Antibody substitutions against the caspase-8 death effector domain

The target is a death effector domain of human caspase-8, a protease that initiates apoptosis. Its sequence is: AYRVMLYQISEEVSRSELRSFKFLLQEEISKCKLDDDMNLLDIFIEMEKRVILGEGKLDILKRVCAQINKSLLKIIND

The site comprises Ala1, a helical stretch from Tyr2 to Glu12, and a hydrophobic helical patch of Leu41, Phe44 and Ile45.

The starting antibody Fv is: VH: QVQLQESGPGLVKPSQTLSLTCSFSGFSISTPFFVAGWIRQPSGKGLEWLAYIVGEGDTVYNPSLKSRLTISKDTSKNQVSLKITSVTAADTAVYFCARRENHQLQYWGQGTLVTVSS VL: DIQMTQSTSSLSASVGDRVTITCRASQRIKRKLAWYQQKPGKAVKLLIYYASNLQSGVPSRFSGSGSGTDYTLTISSLQQEDFATYFCQQYSILSDTFGQGTKLEIK

A model of the two together, with the target as the first chain:
Amino acid sequence: AYRVMLYQISEEVSRSELRSFKFLLQEEISKCKLDDDMNLLDIFIEMEKRVILGEGKLDILKRVCAQINKSLLKIIND
Amino acid sequence: QVQLQESGPGLVKPSQTLSLTCSFSGFSISTPFFVAGWIRQPSGKGLEWLAYIVGEGDTVYNPSLKSRLTISKDTSKNQVSLKITSVTAADTAVYFCARRENHQLQYWGQGTLVTVSS
Amino acid sequence: DIQMTQSTSSLSASVGDRVTITCRASQRIKRKLAWYQQKPGKAVKLLIYYASNLQSGVPSRFSGSGSGTDYTLTISSLQQEDFATYFCQQYSILSDTFGQGTKLEIK
């Protein structure tokens, strides 16, 4: 369920929303610098490496998704 | 070069379990967002998606067939497998495995025919 | 849940013709639509994604268009190697459905 949920979010996020996601995440995490060519799945892997995303740790993901497109919260909360 | 190759039984009797294997070469299936699955095509008909497996083992199934399907992967053999239980003549089809990349079915195998017949 | 309909099952045309194949979704799909080419004994080939984006390595004579529920694949100048069956596919949240296919036959 966790991996499918993340993949589903990546399919629903537009290119403009991805740019917003990167900006908001970098605002949340002071040492986080995301390459311009990273797709959302790459970003999820980076967030997991930093232990700011995981099966029991969705608070940052929810906060960022709510700011860019609240309909994404349905995918997360299901 | 990424290649996918299906392997199946050719002939299966009604009520038995159909087992299929997709072997990957040129790509490791142990990545966190690996996505692959199975699509079938009955003779002279369209394509029907069956299942996907994601990452370490998360699965998604076609709802109309979910009770009969099991998809799994074996990272040590670099293989993805599908089982279909209680087969009937309606399960006769060419079975394709495919890998999803960038949300698209970028890589397909050539297909393997499975016939369900007494 | 989303049904894809290709109302034409078979289409005949000559080399050099402009060919259009249509696909209709049962509900709006936000241009999450791909086109595939299938030839007997060969792996299925992705042609078009996101309704109009040409996949790398696909000849420029192929193009896609459409929005909402109505989508088309166009081959601007049909070549001998374009004999095949063409499928549309909607894709959303790992829950894919395909059209029934349109077989393109050369006269």

Numbering runs sequentially along each chain, and residues named without a chain belong to the target. All structures and outcomes here are computed, not measured. Each mutant is compared with its parent, the best design so far.

Initially, heavy-chain Phe33 covers the hydrophobic patch, and heavy-chain Asp58 hydrogen-bonds to the backbone from Ala1 to Val4. Heavy-chain Arg100 forms a salt bridge with Glu11, and light-chain Lys32 with Glu12.

Is heavy-chain T31G/G57D/H103I with light-chain K32R expected to keep, gain or lose binding?

Result: Likely to gain slightly, and this mutant becomes the parent. In CDR-H3, heavy-chain Ile103 still rests against Glu11 but gives up histidine's contacts with Tyr7 and Ser10. In CDR-L1, light-chain Arg32 keeps the Glu12 salt bridge, adding packing and a hydrogen bond to that residue's backbone. The other positions make no lasting contact, and no single substitution can be credited.

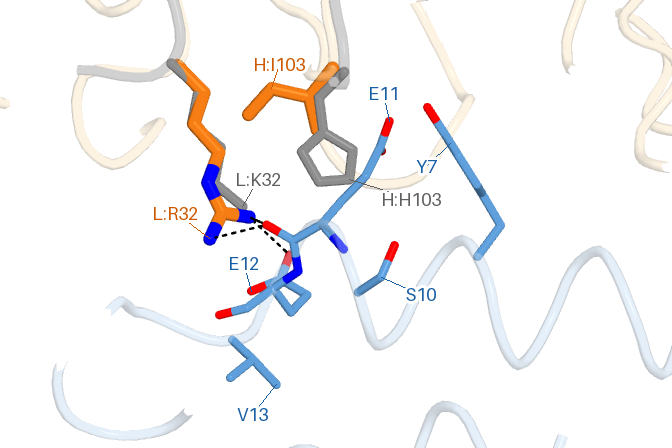
Heavy-chain H103I and light-chain K32R near Tyr7, Glu11 and Glu12, with old side chains gray, new ones orange and target residues blue. The close-ups each come from a single predicted structure, whose polar contacts are dashed; a bond that most other predictions lack is treated as absent in the text.

What verdict describes the predicted binding consequence of heavy-chain P32D/D58Y with light-chain R32H/S92R?

Result: Decline, and a large one. The mutant cannot be placed reliably. In the parent, heavy-chain Pro32 touches Arg3 and Ile45, heavy-chain Asp58 holds the start of the helix, and light-chain Arg32 pairs with Glu12. Disturbing any of these could be responsible.

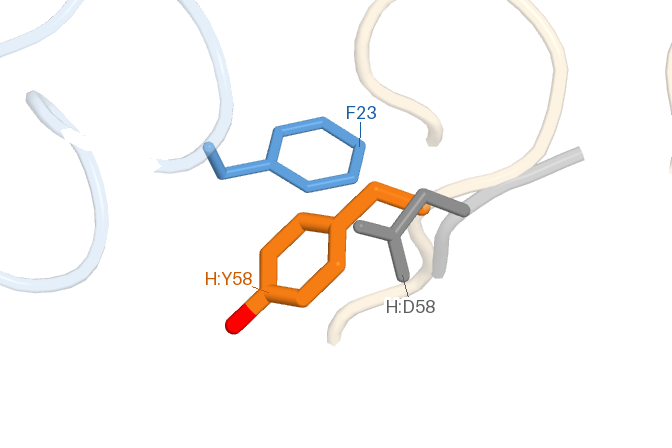
Heavy-chain D58Y and target Phe23, with the parent overlaid on the mutant's pose.

Does heavy-chain D58W with light-chain I93N impair binding?

Result: Yes, predicted binding is severely impaired. No dependable pose emerges. Aspartate suits the exposed backbone amides at a helix's start, a role tryptophan probably cannot fill. Replacing light-chain Ile93, which lies against Gln8, may also contribute.

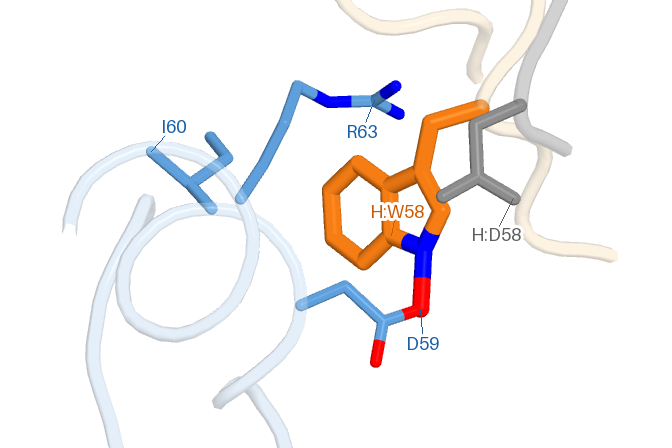
Heavy-chain D58W and target Asp59, Ile60 and Arg63, with the parent overlaid on the mutant's pose.

Should we expect heavy-chain V54Y/R100N with light-chain Y91K/I93K to keep, gain or lose binding?

Result: Likely to lose heavily. The new contacts are uncertain. Tyrosine may crowd Arg3 and Val4 where heavy-chain Val54 fits, and asparagine cannot reproduce arginine's salt bridge. The lysines bring charge to CDR-L3 positions that brushed Glu11 and packed against Gln8.

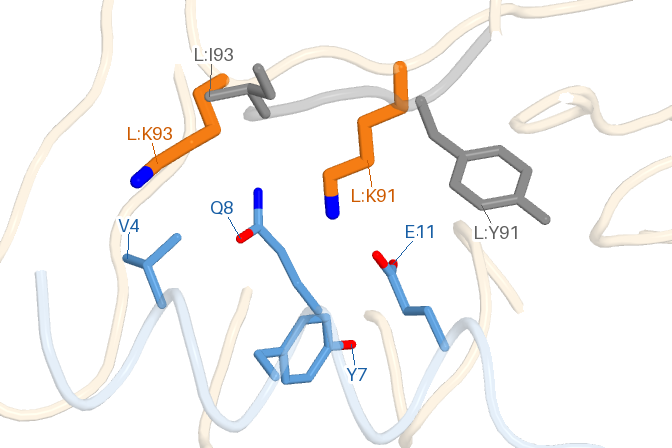
Light-chain Y91K/I93K and target Val4, Tyr7, Gln8 and Glu11, with the parent overlaid on the mutant's pose.

What does heavy-chain V35R/D58Y/I103N with light-chain S92K mean for modelled binding?

Result: Decline, by a wide margin. There is no trustworthy pose to inspect. Besides removing the backbone-binding aspartate, this mutant puts a long, charged arginine where heavy-chain Val35 meets the Tyr7 ring. Either could be costly, though neither is isolated.

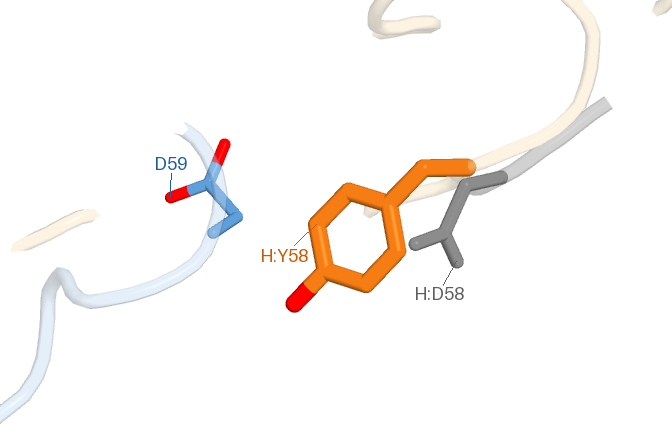
Heavy-chain D58Y and target Asp59, with the parent overlaid on the mutant's pose.

Does heavy-chain V54I with light-chain S92T impair binding?

Result: No; predicted binding is left intact, and the parent stays. Isoleucine packs against Arg3 and Val4 as valine does, while threonine grazes Glu11 where serine had no steady partner. Heavy-chain Asn102 gains hydrogen bonds to Tyr7 and Asn39, but light-chain Arg32 loses some contact with Glu12.

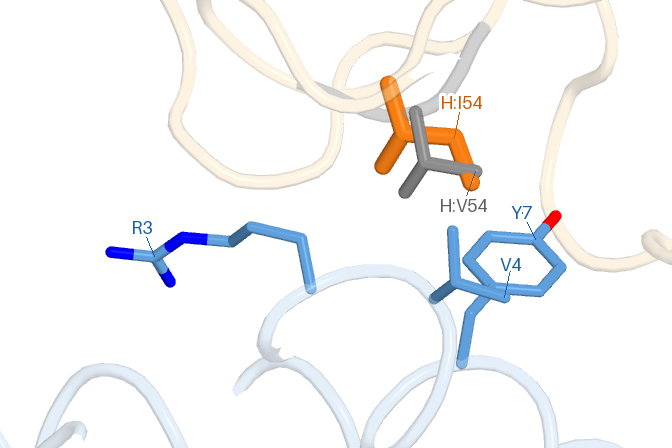
Heavy-chain V54I beside Arg3, Val4 and Tyr7.

Is heavy-chain F33W/R100F expected to keep, gain or lose binding?

Result: Likely to keep it, without displacing the parent. Tryptophan covers the same hydrophobic patch as phenylalanine, reaches Arg3 and Tyr7, and hydrogen-bonds to the Leu41 backbone. Heavy-chain Phe100 forfeits the Glu11 salt bridge and only skims Tyr7. The substitutions may offset each other, or both may be neutral.

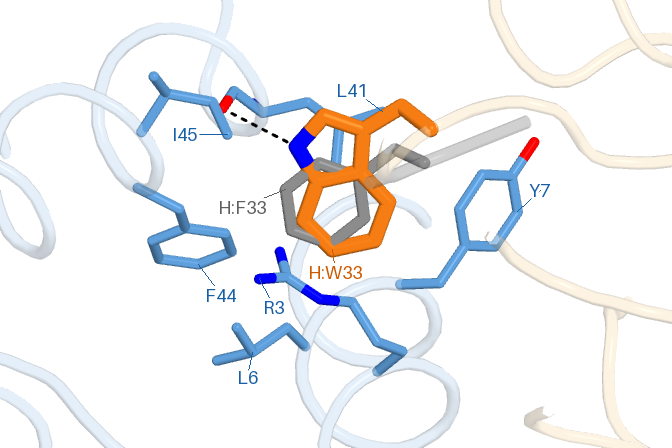
Heavy-chain F33W among Leu6, Tyr7, Leu41, Phe44 and Ile45.

Which word sums up the predicted effect of heavy-chain D58L/V60K on binding?

Result: Decline, and a steep one. No convincing pose is found. Leucine resembles aspartate in shape but its side chain cannot accept hydrogen bonds, while lysine puts charge where valine touched hydrophobic Val4. Both plausibly weaken the hold of CDR-H2.

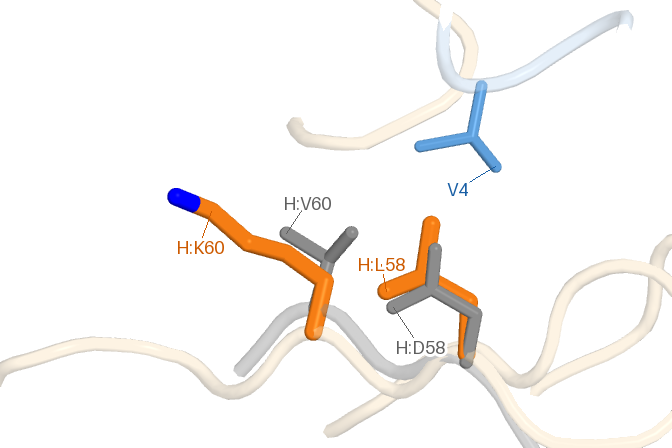
Heavy-chain D58L/V60K and target Val4, with the parent overlaid on the mutant's pose.

Does heavy-chain D58Y/T59L/R100Y with light-chain R32M impair binding?

Result: Yes, modelled binding is greatly impaired. The pose is too uncertain to read. The side chains that held the helix's start and formed salt bridges with Glu11 and Glu12 are removed together, along with a threonine that brushed Val4, so their effects cannot be separated.

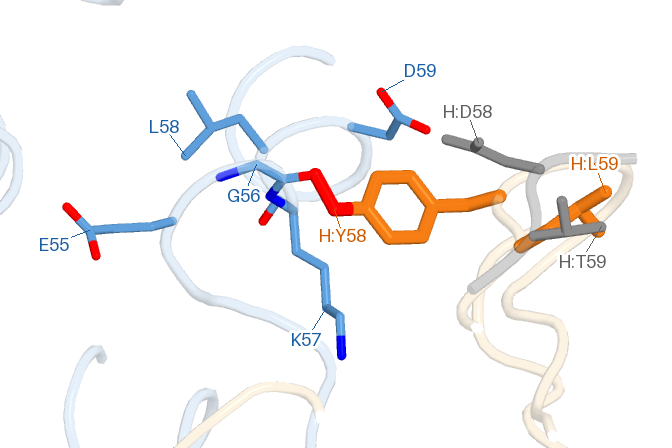
Heavy-chain D58Y/T59L and target Glu55 to Asp59, with the parent overlaid on the mutant's pose.

Would heavy-chain I103P be expected to keep, gain or lose binding?

Result: Likely to gain binding, and this mutant becomes the parent. Proline touches Glu11 less than isoleucine does, while the backbone of neighbouring heavy-chain Asn102 gains a hydrogen bond to Tyr7. Because proline restricts backbone motion, the benefit may come from shaping CDR-H3.

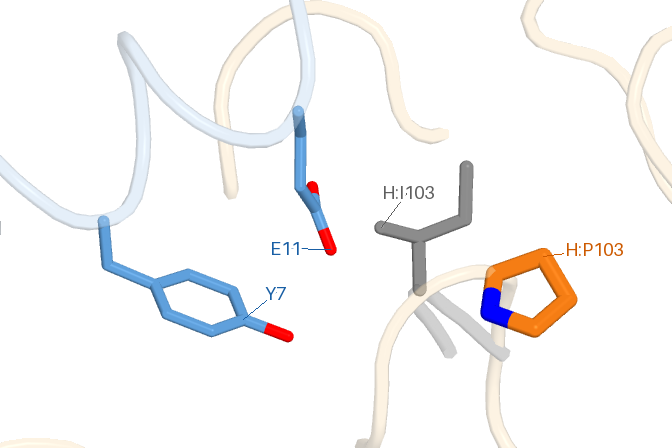
Heavy-chain I103P beside Tyr7 and Glu11.

What is the predicted binding consequence of heavy-chain L105Y?

Result: None, so the parent stays. Neither side chain steadily reaches the target from this CDR-H3 position. Contacts shift elsewhere, including loss of the bond from heavy-chain Asn102 to Tyr7, which suggests that this bond is not essential.

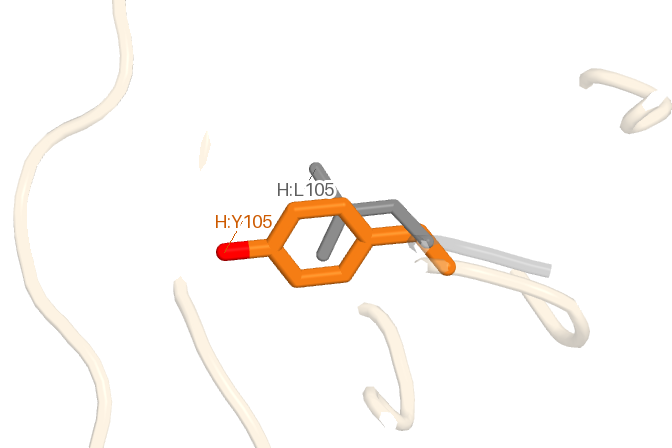
Heavy-chain L105Y, with no target residue near enough to draw.

Does heavy-chain G31I with light-chain R32H impair binding?

Result: Yes, predicted binding is impaired. Histidine, shorter and mostly neutral, hydrogen-bonds to Glu12 but loses arginine's salt bridge, a plausible cause. Heavy-chain position 31 still makes no steady contact, though an indirect effect is possible. Heavy-chain Asp58 also loses its bonds to the Tyr2 and Arg3 backbone.

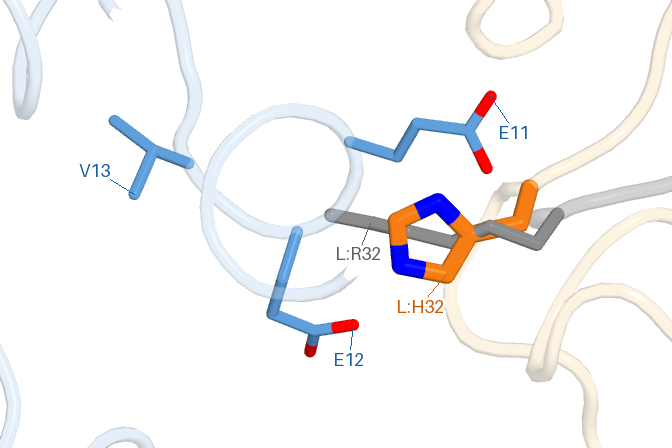
Light-chain R32H beside Glu11, Glu12 and Val13.

Is heavy-chain F33E with light-chain L94Q likely to keep, gain or lose binding?

Result: Likely to lose binding. Glutamate drops phenylalanine's contacts with Arg3, Leu6 and Phe44 and sits near Asp42, where like charges probably repel. Light-chain Gln94 trades leucine's packing against Tyr7 and Gln8 for a hydrogen bond to Gln8. Both substitutions sacrifice nonpolar contact.

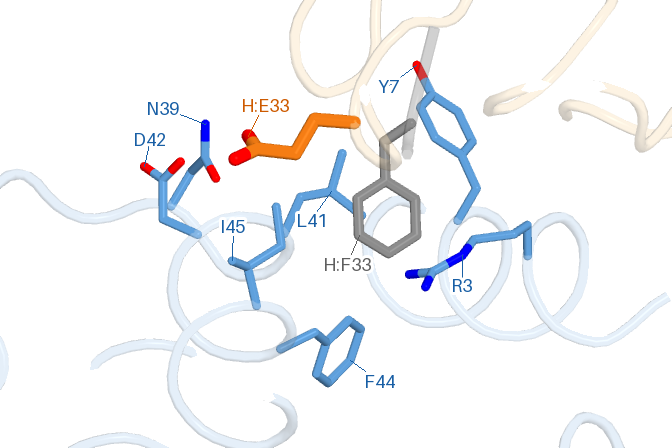
Heavy-chain F33E near Leu41, Asp42, Phe44 and Ile45.

What verdict describes the modelled effect of heavy-chain R100K with light-chain R32K on binding?

Result: Improvement, and this mutant becomes the parent. Heavy-chain Lys100 lies against Tyr7 instead of pairing with Glu11. Light-chain Lys32, the starting residue restored, keeps only the Glu12 salt bridge. Meanwhile light-chain Ile93 gains packing against Val4 and Tyr7, and its backbone bonds to Glu11, suggesting that CDR-L3 settles more closely.

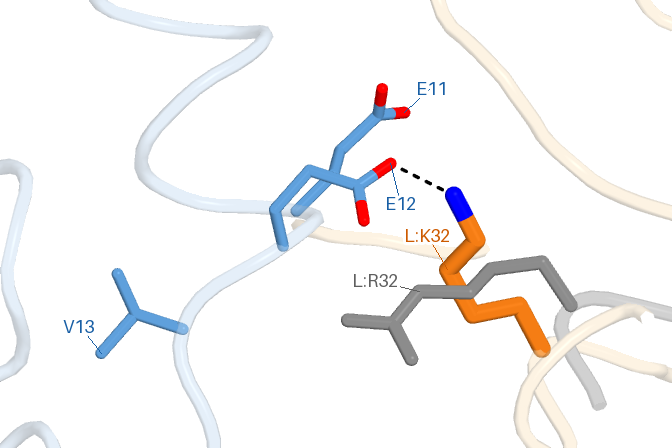
Light-chain R32K beside Glu11, Glu12 and Val13.

Does heavy-chain K100R impair binding?

Result: No; predicted binding is about the same, and the parent keeps lysine. Arginine recovers the Glu11 salt bridge in place of packing against Tyr7. Since this reversal changes little, the preceding gain probably owes more to light-chain R32K.

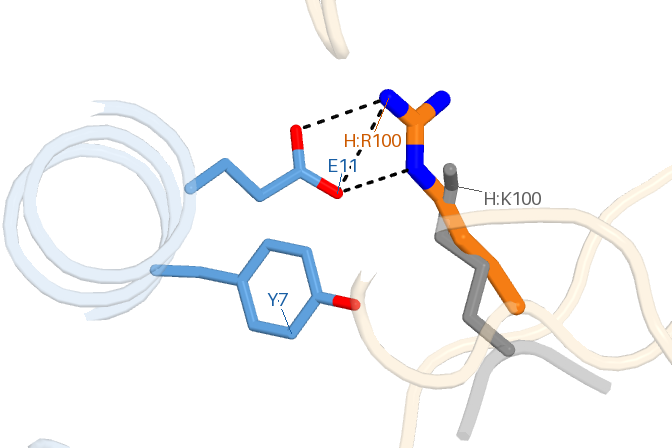
Heavy-chain K100R beside Tyr7 and Glu11.

Should heavy-chain V60L with light-chain K32N be expected to keep, gain or lose binding?

Result: Likely to lose binding. Leucine fails to keep valine's contact with Val4. Asparagine hydrogen-bonds to Glu12 and the Glu11 backbone but has no charge for a salt bridge. Either loss could matter, and a new bridge from light-chain Lys30 to Glu17 apparently does not compensate.

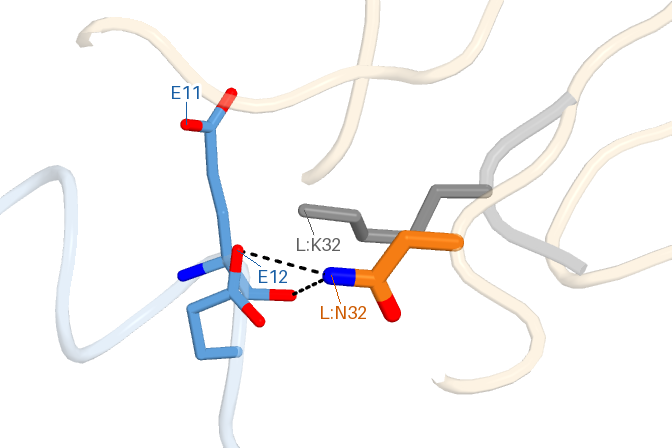
Light-chain K32N beside Glu11 and Glu12.

Does heavy-chain V60L/N102Q with light-chain K30R/S92T impair binding?

Result: Yes, computed binding is impaired. Leucine again leaves Val4, and glutamine bonds to Ser10 in place of asparagine's contacts with Tyr7 and Leu41. Light-chain Arg30 pairs with Glu12 and Glu17, but light-chain Lys32 loses its bridge, and the threonine stays marginal. Added charge pairs seem not to repay the lost contacts.

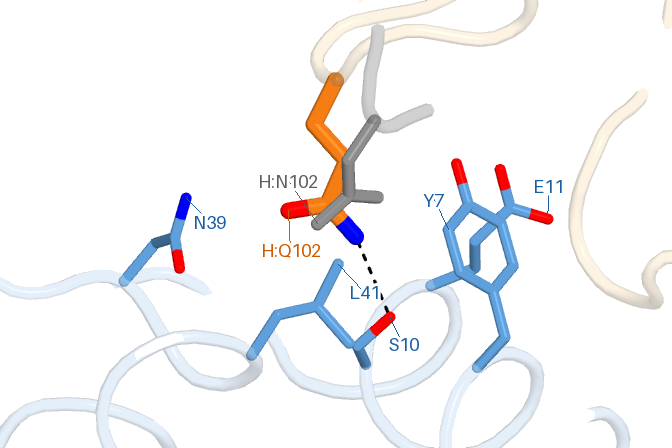
Heavy-chain N102Q near Tyr7, Ser10 and Leu41.

The best design carries heavy-chain T31G/G57D/R100K/H103P with the original light chain. It is predicted to bind far better than the start, with moderate confidence in its interface. Its sequence is: VH: QVQLQESGPGLVKPSQTLSLTCSFSGFSISGPFFVAGWIRQPSGKGLEWLAYIVGEDDTVYNPSLKSRLTISKDTSKNQVSLKITSVTAADTAVYFCARKENPQLQYWGQGTLVTVSS VL: DIQMTQSTSSLSASVGDRVTITCRASQRIKRKLAWYQQKPGKAVKLLIYYASNLQSGVPSRFSGSGSGTDYTLTISSLQQEDFATYFCQQYSILSDTFGQGTKLEIK

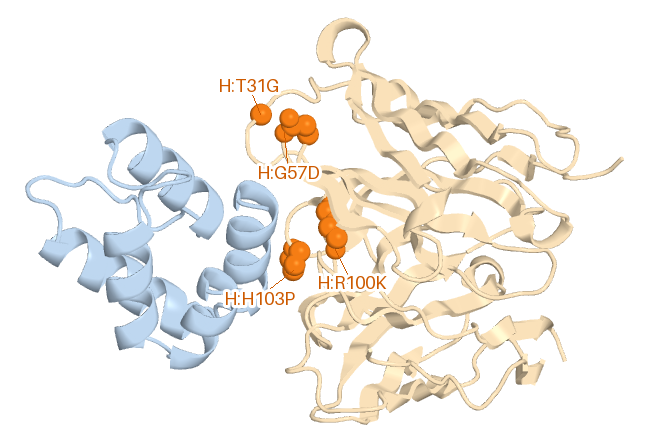
The final complex, with the target pale blue, the antibody pale orange and side chains that differ from the start as orange spheres.

The predictions favor aspartate at heavy-chain 58 to hold the backbone from Ala1 to Val4. Every mutant replacing it fares far worse, although each carries other substitutions too. They also favor an aromatic residue at heavy-chain 33 for the hydrophobic patch, and a positive charge at light-chain 32 for Glu12, probably lysine over arginine.

Along Val4, Tyr7 and Gln8, the favored surface is nonpolar: valines at heavy-chain 35, 54 and 60, with isoleucine tolerated at 54, and light-chain Ile93 and Leu94. In CDR-H3, proline at heavy-chain 103 gives the clearest individual benefit, and lysine or arginine serves at heavy-chain 100. Judging mostly from combined substitutions, the things to avoid are bulky or hydrophobic replacements for heavy-chain Asp58, an acid near Asp42, a neutral residue at light-chain 32, and longer side chains at heavy-chain 60.